# Substitutions in a nanobody modelled against a dihydroorotate dehydrogenase subunit

The target is the FAD-binding FR-type domain of the electron transfer subunit of probable dihydroorotate dehydrogenase B (NAD(+)) from Methanocaldococcus jannaschii.

Target sequence: EKPVICRIKEIIEESPTVKTFVVDKDFDFKPGQFAMLWLPGVDEKPFGFSSKNSFSVARVGEFTKKMHELKEGDIIGVRGPYGTYFEP

Starting nanobody, numbered sequentially rather than by an antibody scheme: DVQLVESGGGVVQPGGSLRLSCVASGYTSGIVLMGWYRQAPGKEREKVAHIIGRVNPEYADSAKGRFTISRDESKNTVYLQMNSLRPEDTAAYYCRALKLNRDPSYWGQGTLVTVSS

The predicted pose of the binder on its target:
């Protein structure tokens, strides 16, 4: 499945280590669903939806640090929503 | 935090089949993607197949029609059934897992597949 190319409309600093990224496209998700967020040239990682058009990301490693360097107007890819996860 | 152990690699002739297994153990709550990558001598590691969530398999073009990824929910295990093997499938095959809202990839140690006549 190809990612949907989204432009970041707004970045909300929720805490010193958490930002919410609001994108310019809406996704019809159900509670508990997630998306694969793609940073071109970097990687793709799974994050839960905070709303139909937003994702909350804690800065904890290399990918999320690069997410936190994004600015309004920057591009990310979004694949999903996906409704299941691997549980023990 | 998560340990991945692959098995099922070996030596097989062209046209043959192998079934790889990867068992996840440790803190496995939150795993939302498991899959297989491979690295041939002199090449970069490449995706072979993965399952996103329970029901969304995805395959590299080189694997489509020949390889099937599946999982066993009760055993925290993902499988790669490899059919119609070719010499260019010779590689170390690595299991990968990703957790929801987490940064690191988890990798296994790899299992070697050699396709040679």
């Amino acid at each position: 499945e190809k990612p949907v190319i989204c432009r970041i409309k707004e970045i909300i600093e929720e805490s010193p280590t958490v930002k919410t990224f609001v994108v310019d496209k809406d996704f019809d998700f159900k509670p508990g669903q997630f998306a694969m967020l793609w940073l071109p040239g970097v990687d793709e990682k799974p994050f839960g939806f905070s709303s139909k058009n937003s994702f909350s990301v804690a800065r904890v490693g290399e990918f999320t640090k690069k997410m936190h360097e994004l600015k309004e107007g920057d591009i990310i890819g979004v694949r999903g929503p996906y409704g299941t996860y691997f549980e023990p | 935090d998560v340990q991945l152990v692959e098995s099922g690699g070996g030596v097989v002739q062209p046209g043959g089949s192998l079934r790889l297994s990867c068992v996840a153990s440790g803190y496995t709550s939150g795993i939302v993607l498991m899959g297989w990558y491979r690295q041939a001598p002199g090449k970069e590691r490449e995706k072979v197949a993965h399952i996103i969530g329970r029901v969304n398999p995805e395959y590299a073009d080189s694997a489509k029609g020949r390889f099937t990824i599946s999982r066993d929910e009760s055993k925290n295990t993902v499988y790669l059934q490899m059919n119609s093997l070719r010499p260019e499938d010779t590689a170390a095959y690595y299991c990968r897992a990703l957790k929801l809202n987490r940064d690191p990839s988890y990798w296994g140690q790899g299992t070697l597949v050699t396709v040679s006549s």

Nothing here rests on a binding measurement; every structure and outcome is a prediction.

## Round 1: N56L

Asn56, in the nanobody's CDR2, rests against the target's Tyr82. The calculation disfavors leucine here, and the starting sequence remains the working design. Leu56 still meets Tyr82 and finds no new partner, so the contacts do not explain the loss. This side of the tyrosine may be exposed enough to suit a polar amide better.

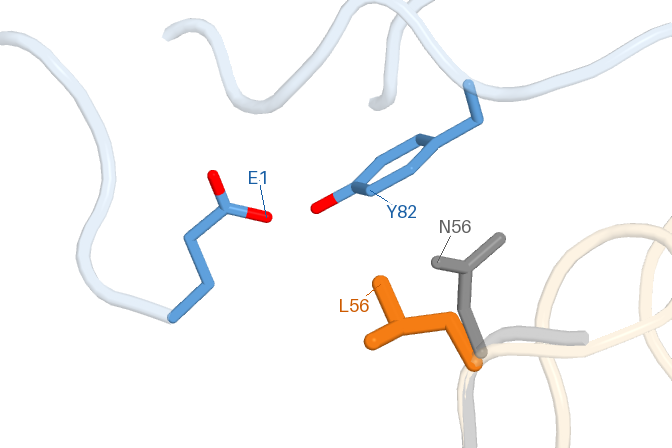
N56L beside target Glu1 and Tyr82, with the old side chain in gray, the new one in orange and target residues in blue. Only one of the repeated predictions is pictured each time, with dashes for its possible hydrogen bonds; the discussion ignores those that don't recur across predictions.

## Round 2: S29D and L98F

Ser29 in CDR1 has no lasting contact with the target, while Leu98 in CDR3 lies against target Lys45 and Pro46. The pair is disfavored and dropped. Asp29 stays clear, and Phe98 keeps the leucine's partners. Nanobody Lys47 gains a salt bridge to target Glu44 and nanobody Glu58 a hydrogen bond to Tyr82, but CDR3's Ser105 loses its hydrogen bond to Lys45. The bulkier ring may nudge the loop, though the aspartate could also contribute.

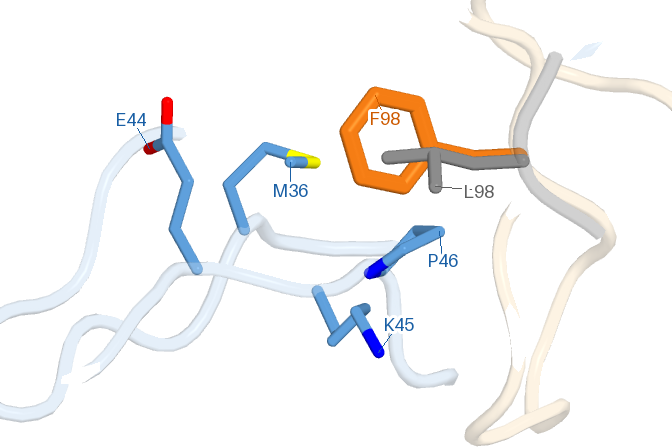
L98F with target Met36, Glu44, Lys45 and Pro46.

## Round 3: R54S and R102E

Arg54 in CDR2 leans on target Thr84, and Arg102 in CDR3 only grazes Lys45 and Pro46. The calculation favors this variant, which becomes the working design. Ser54 gives up the Thr84 contact, Glu102 just brushes Pro46, and the Ser105 hydrogen bond lapses, so no new contact accounts for the gain. Removing positive charge near Lys45 could help, as could shedding a long, flexible side chain at 54; the two effects cannot be separated.

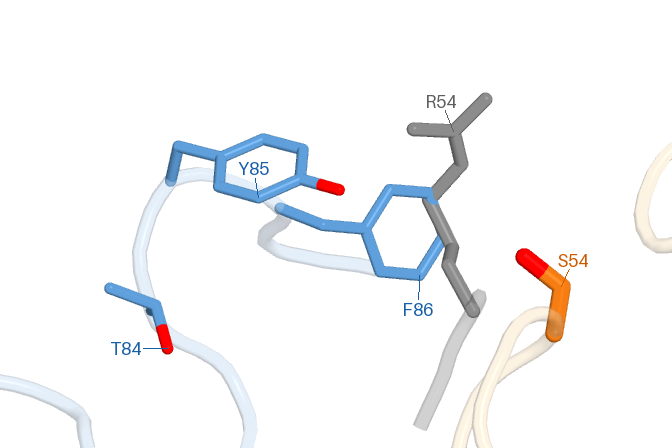
R54S with target Thr84, Tyr85 and Phe86.

## Round 4: I52W, L98T and E102V

Ile52 in CDR2 sits against the target's Phe34 and Tyr82, Leu98 covers Lys45 and Pro46, and Glu102 is at the fringe of Pro46. The combination is strongly disfavored and discarded. The nanobody can no longer be placed reliably, so there are no new contacts to read. Tryptophan may be too large for the isoleucine's space, and threonine offers less nonpolar surface than leucine, but no single culprit can be named.

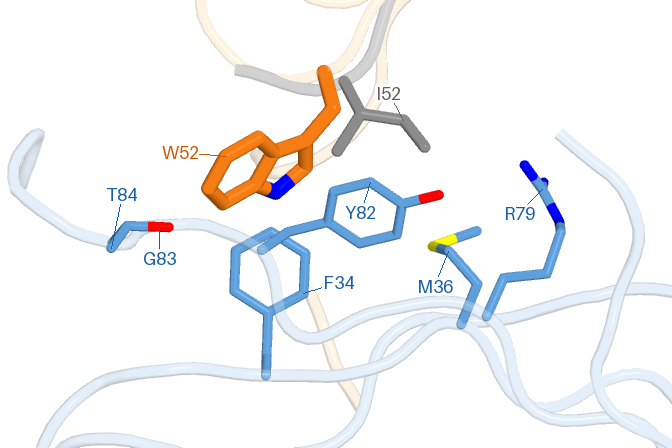
I52W laid onto the earlier design's pose, with target residues including Phe34, Met36 and Tyr82.

## Round 5: G53T

Gly53 in CDR2 makes no consistent contact with the target. Threonine is favored by the calculation and joins the working design. Thr53 reaches the target's Phe34, already a partner of nanobody Val32, Ile52 and Leu100. A small branched side chain probably fills space that glycine leaves empty beside the ring, and it may also steady the loop.

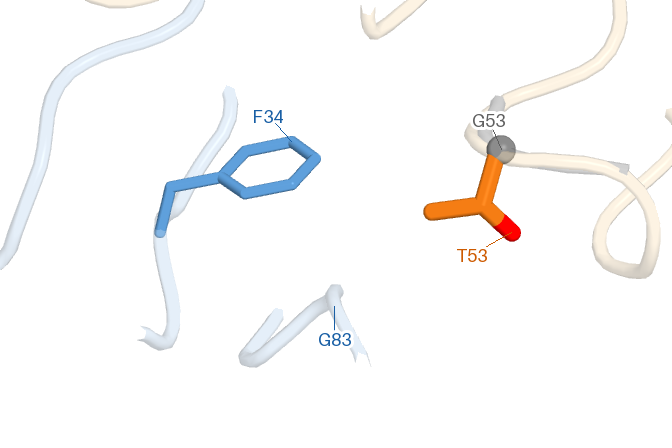
G53T with target Phe34 and Gly83.

## Round 6: L98F, N101H and D103K

All three positions are in CDR3, where Leu98 contacts target Lys45 and Pro46. Asn101 pairs its backbone with that of Pro46, lies against Phe47 and hydrogen-bonds to the Gly48 backbone. Asp103 nestles against Gly61, Phe63 and Thr64, hydrogen-bonding to their backbones and the Thr64 side chain, while its own backbone bonds to Lys45.

The calculation strongly disfavors the set, and it is not kept. No trustworthy binding mode emerges. D103K is my main suspect, although it is not tested alone: backbone NH groups at the start of a helix, as at target residues 62 to 64, welcome a carboxylate, and lysine cannot accept their hydrogen bonds.

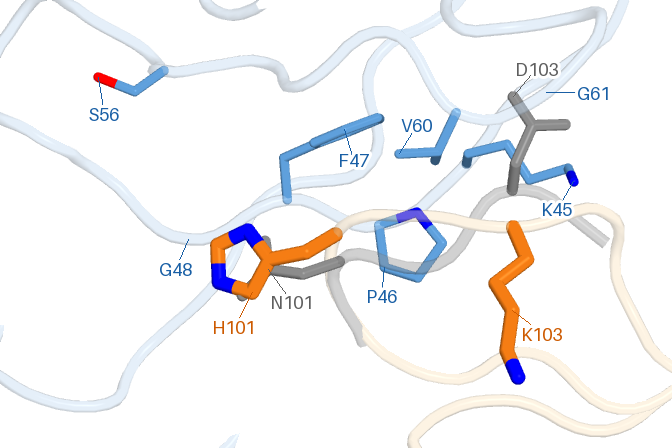
D103K and N101H with target residues including Lys45, Pro46, Gly48 and Gly61.

## Round 7: S29F and P57T

Neither Ser29 in CDR1 nor Pro57 in CDR2 engages the target. The calculation is essentially indifferent to the pair, so the working design stands. Phe29 and Thr57 also stay out of the interface, which presumably explains why such different side chains are tolerated.

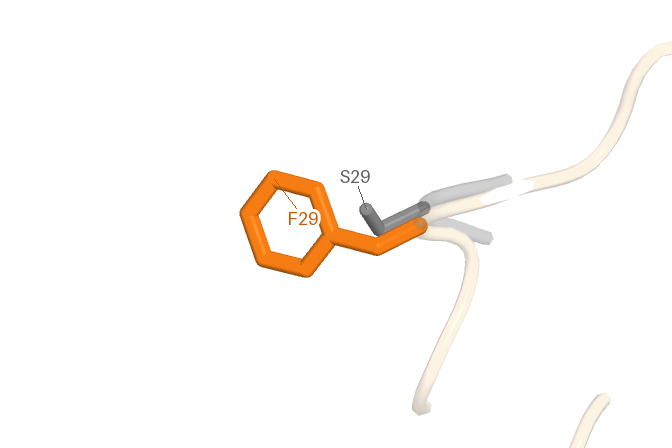
S29F, with no target residue near enough to draw.

## Round 8: S29F, L33Y and P57T

The same two substitutions return alongside L33Y in CDR1, where the leucine touches target Met36. This variant is favored, and all three pass into the working design. Tyr33 keeps the Met36 contact, nanobody Asp103 gains a salt bridge to Lys45, and Phe29 and Thr57 remain unengaged. Since those two made no appreciable difference by themselves, the gain points to the tyrosine. Aromatic rings pair well with methionine, and the broader side chain may seat the nanobody better.

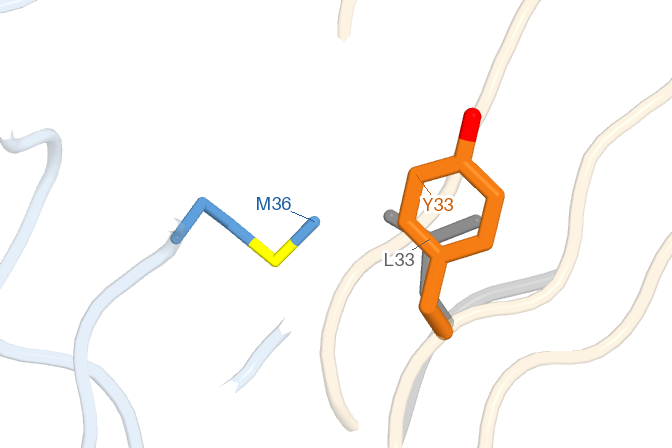
L33Y with target Met36.

## Round 9: I52V and S105G

In the current model, Ile52 reaches target Met36 as well as Phe34 and Tyr82, and Ser105 again hydrogen-bonds to Lys45. Trimming both is neither favored nor disfavored, and the working design is unchanged.

Val52 retains the isoleucine's partners, whereas Gly105 hardly reaches Lys45. Asp103 trades its backbone hydrogen bond to Lys45 for close packing with that residue and adds a bond to the backbone of target Glu62. Nanobody Lys47 drifts near the like-charged target Arg79. Valine seems sufficient at 52, and the serine's bond looks dispensable.

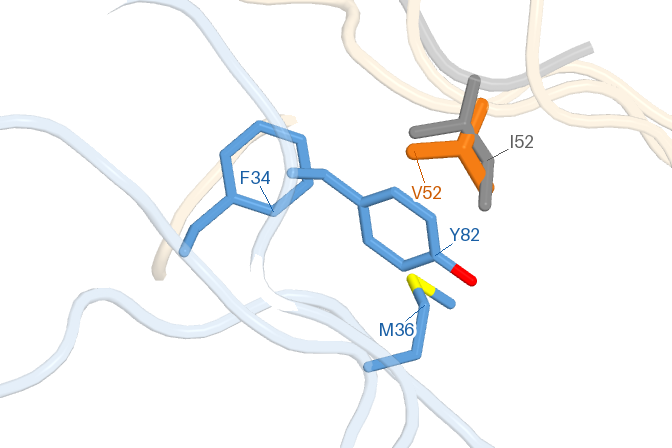
I52V with target Phe34, Met36 and Tyr82.

## Round 10: V55T

Val55 in CDR2 has no regular partner on the target. Threonine leaves the prediction about where it was and is not adopted. Thr55 makes no steady contact either, and a side chain of nearly the same shape probably disturbs little.

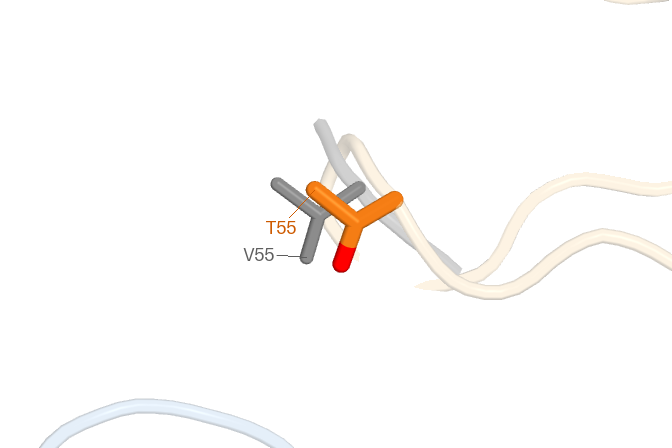
V55T, with no target residue within drawing range.

## Round 11: L100M and N101Q

Leu100 in CDR3 fits against target Phe34, Pro46 and Phe47, next to Asn101 and its bonds to Pro46 and Gly48. The calculation disfavors the pair, so both original residues stay. Met100 and Gln101 preserve the existing contacts, and the glutamine even reaches the backbone of target Ser56. However, the Asp103 salt bridge to Lys45 disappears, and nanobody Lys47 approaches Arg79. Longer, more flexible side chains may hold their own partners at the expense of the fit elsewhere.

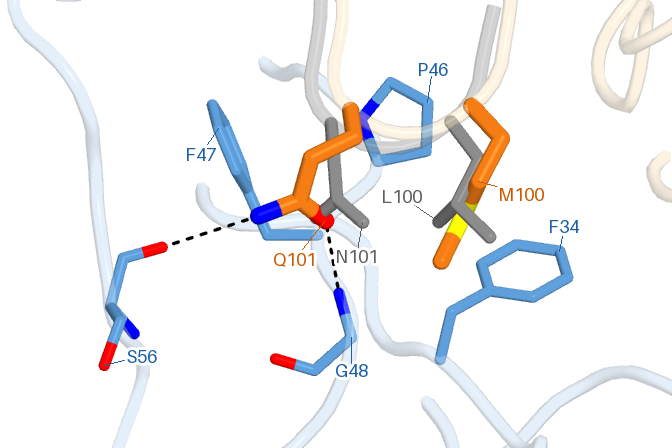
N101Q and L100M with target Phe34, Pro46, Phe47, Gly48 and Ser56.

## Round 12: T53P

Thr53 supplies a CDR2 contact with target Phe34. Proline is heavily disfavored, and threonine is retained. Pro53 loses hold of Phe34, and the changes spread: Ser105 releases Lys45, nanobody Lys47 nears Arg79, and nanobody Glu58 settles against target Glu1. Glycine also lacked the Phe34 contact, so the size of this penalty suggests that proline's constrained backbone distorts the loop as well.

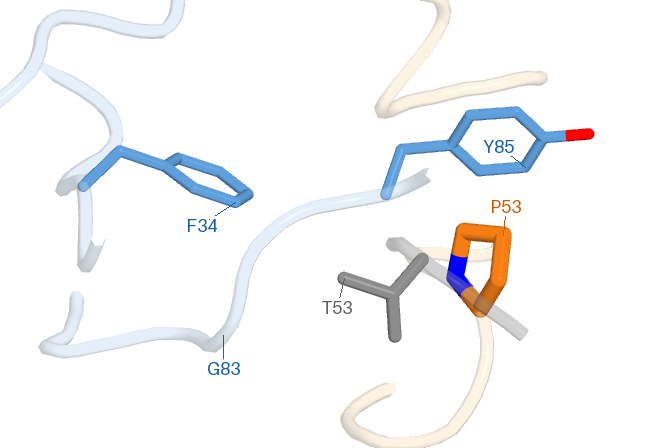
T53P with target Phe34, Gly83 and Tyr85.

## Round 13: Y33E and I52P

Tyr33 and Ile52 share the target's Met36, with the isoleucine also touching Phe34 and Tyr82. Together the substitutions are strongly disfavored, and neither is kept. Glu33 still lies against Met36, while Pro52 holds the aromatic residues but loses the methionine. A carboxylate is probably a poor cover for this nonpolar patch, and proline may strain CDR2; either could dominate.

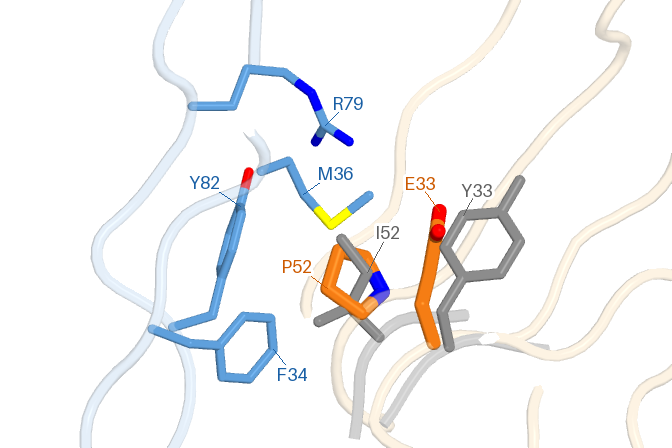
I52P and Y33E with target Phe34, Met36, Arg79 and Tyr82.

## Round 14: L100Q, P104A and S105R

Within CDR3, Leu100 contacts target Phe34, Pro46 and Phe47, Pro104 skims Lys45, and Ser105 hydrogen-bonds to that lysine. The calculation disfavors this variant by a wide margin, leaving the working design intact. The modelled complex is too uncertain to inspect. Each change has a plausible cost: a polar amide in a hydrophobic site, a looser loop without proline, and a positive charge beside Lys45.

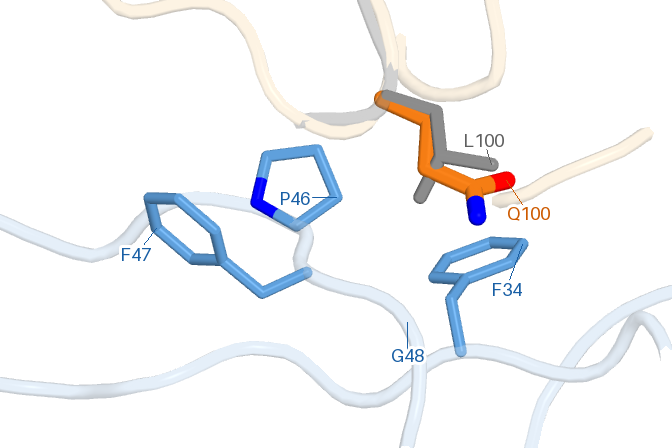
L100Q with target Phe34, Pro46, Phe47 and Gly48.

## Round 15: E58V, L100V and N101L

Glu58 in CDR2 forms a salt bridge with target Arg79, while Leu100 and Asn101 both touch Phe47 and the asparagine bonds to Gly48. This set is strongly disfavored and set aside. Val58 merely rests against Arg79, Val100 falls short of Phe47, and Leu101 keeps only the backbone pairing with Pro46. Ser105 also loses its bond, and nanobody Lys47 moves toward Arg79. The penalty likely reflects the combined loss of charge pairing, hydrogen bonding and reach.

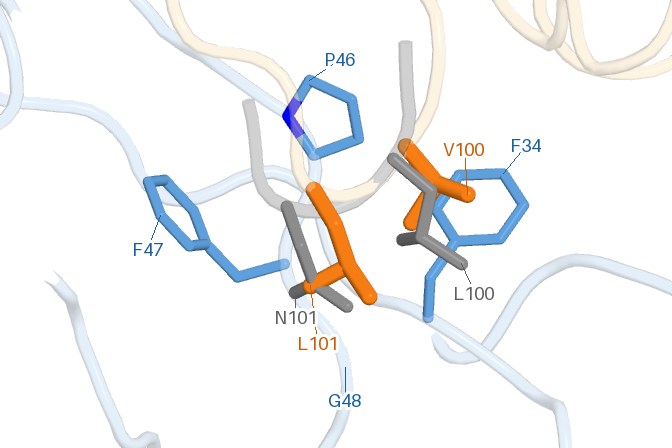
L100V and N101L with target Phe34, Pro46, Phe47 and Gly48.

## Round 16: L98P and N101S

Leu98 and Asn101 together hold CDR3 along the target strand from Lys45 to Gly48. Their replacement is sharply disfavored and goes no further. The prediction fails to settle on a convincing complex. Proline may bend the loop away from the strand, and serine may be too short to do the asparagine's job.

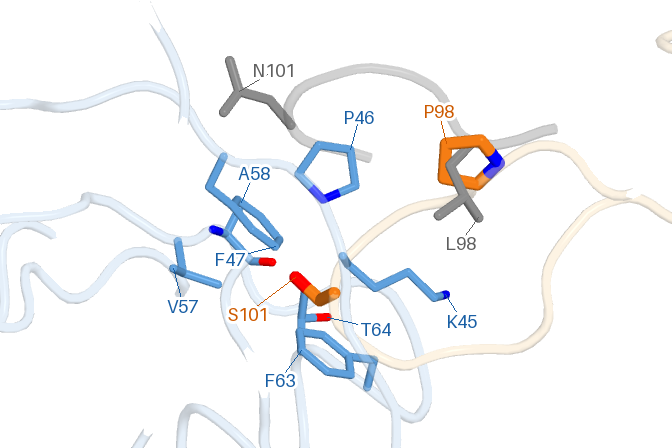
N101S and L98P laid onto the earlier design's pose, with target residues including Lys45, Pro46 and Phe47.

## Round 17: Y33K and L100F

Tyr33 covers target Met36, and Leu100 occupies the site formed by Phe34, Pro46 and Phe47. The calculation strongly disfavors the pair, and the working design stays as it is. Lys33 keeps Met36 and forms a salt bridge with target Glu44, but also comes close to the positive Arg79. Phe100 touches Phe34 and Gly48 while leaving Pro46 and Phe47, and nanobody Ile52 loses Met36. The ring apparently cannot sit where leucine does, and the new salt bridge does not rescue the combination.

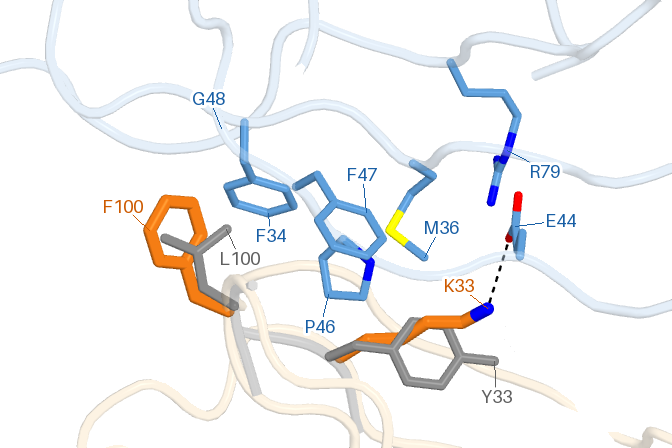
L100F and Y33K with target residues including Phe34, Met36, Glu44, Pro46 and Arg79.

## The resulting design

The best design overall comes from round 8 and carries S29F, L33Y, G53T, R54S, P57T and R102E. The calculation greatly favors it over the start and models its interface with confidence.

Final sequence: DVQLVESGGGVVQPGGSLRLSCVASGYTFGIVYMGWYRQAPGKEREKVAHIITSVNTEYADSAKGRFTISRDESKNTVYLQMNSLRPEDTAAYYCRALKLNEDPSYWGQGTLVTVSS

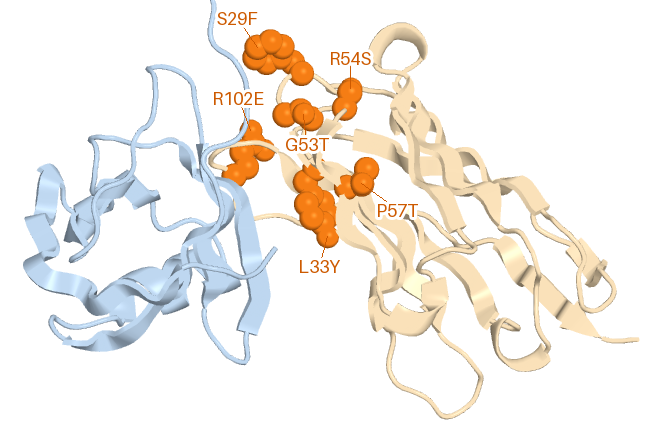
The whole final complex, with the target in pale blue, the nanobody in pale orange and side chains that differ from the start as orange spheres.

## What this target wants from a binder

The predictions favor close, mostly nonpolar cover of the target's Phe34, Met36, Pro46 and Tyr82. On the nanobody, that means tyrosine at 33, isoleucine or valine at 52, threonine at 53, and leucines at 98 and 100, supported by the untested Val32. Beside Tyr82, asparagine is preferred to leucine at 56.

Polar anchors complete the modelled interface. Asn101 bonds to the target backbone at Pro46 and Gly48, Asp103 caps the helix at Phe63 and Thr64 while pairing with Lys45, and Glu58 and the untested Arg96 pair with target Arg79 and Asp43. Every variant that alters 58, 98, 100, 101 or 103 is disfavored, although each involves several substitutions at once.

The calculation argues against proline at 53 and, less directly, against proline at 52 or 98, charge at 33, large aromatics at 52, 98 or 100, and added positive charge near Lys45. Nanobody positions 29, 55 and 57 appear to leave room for variation, and Ser54 with Glu102 is favored over the original arginines.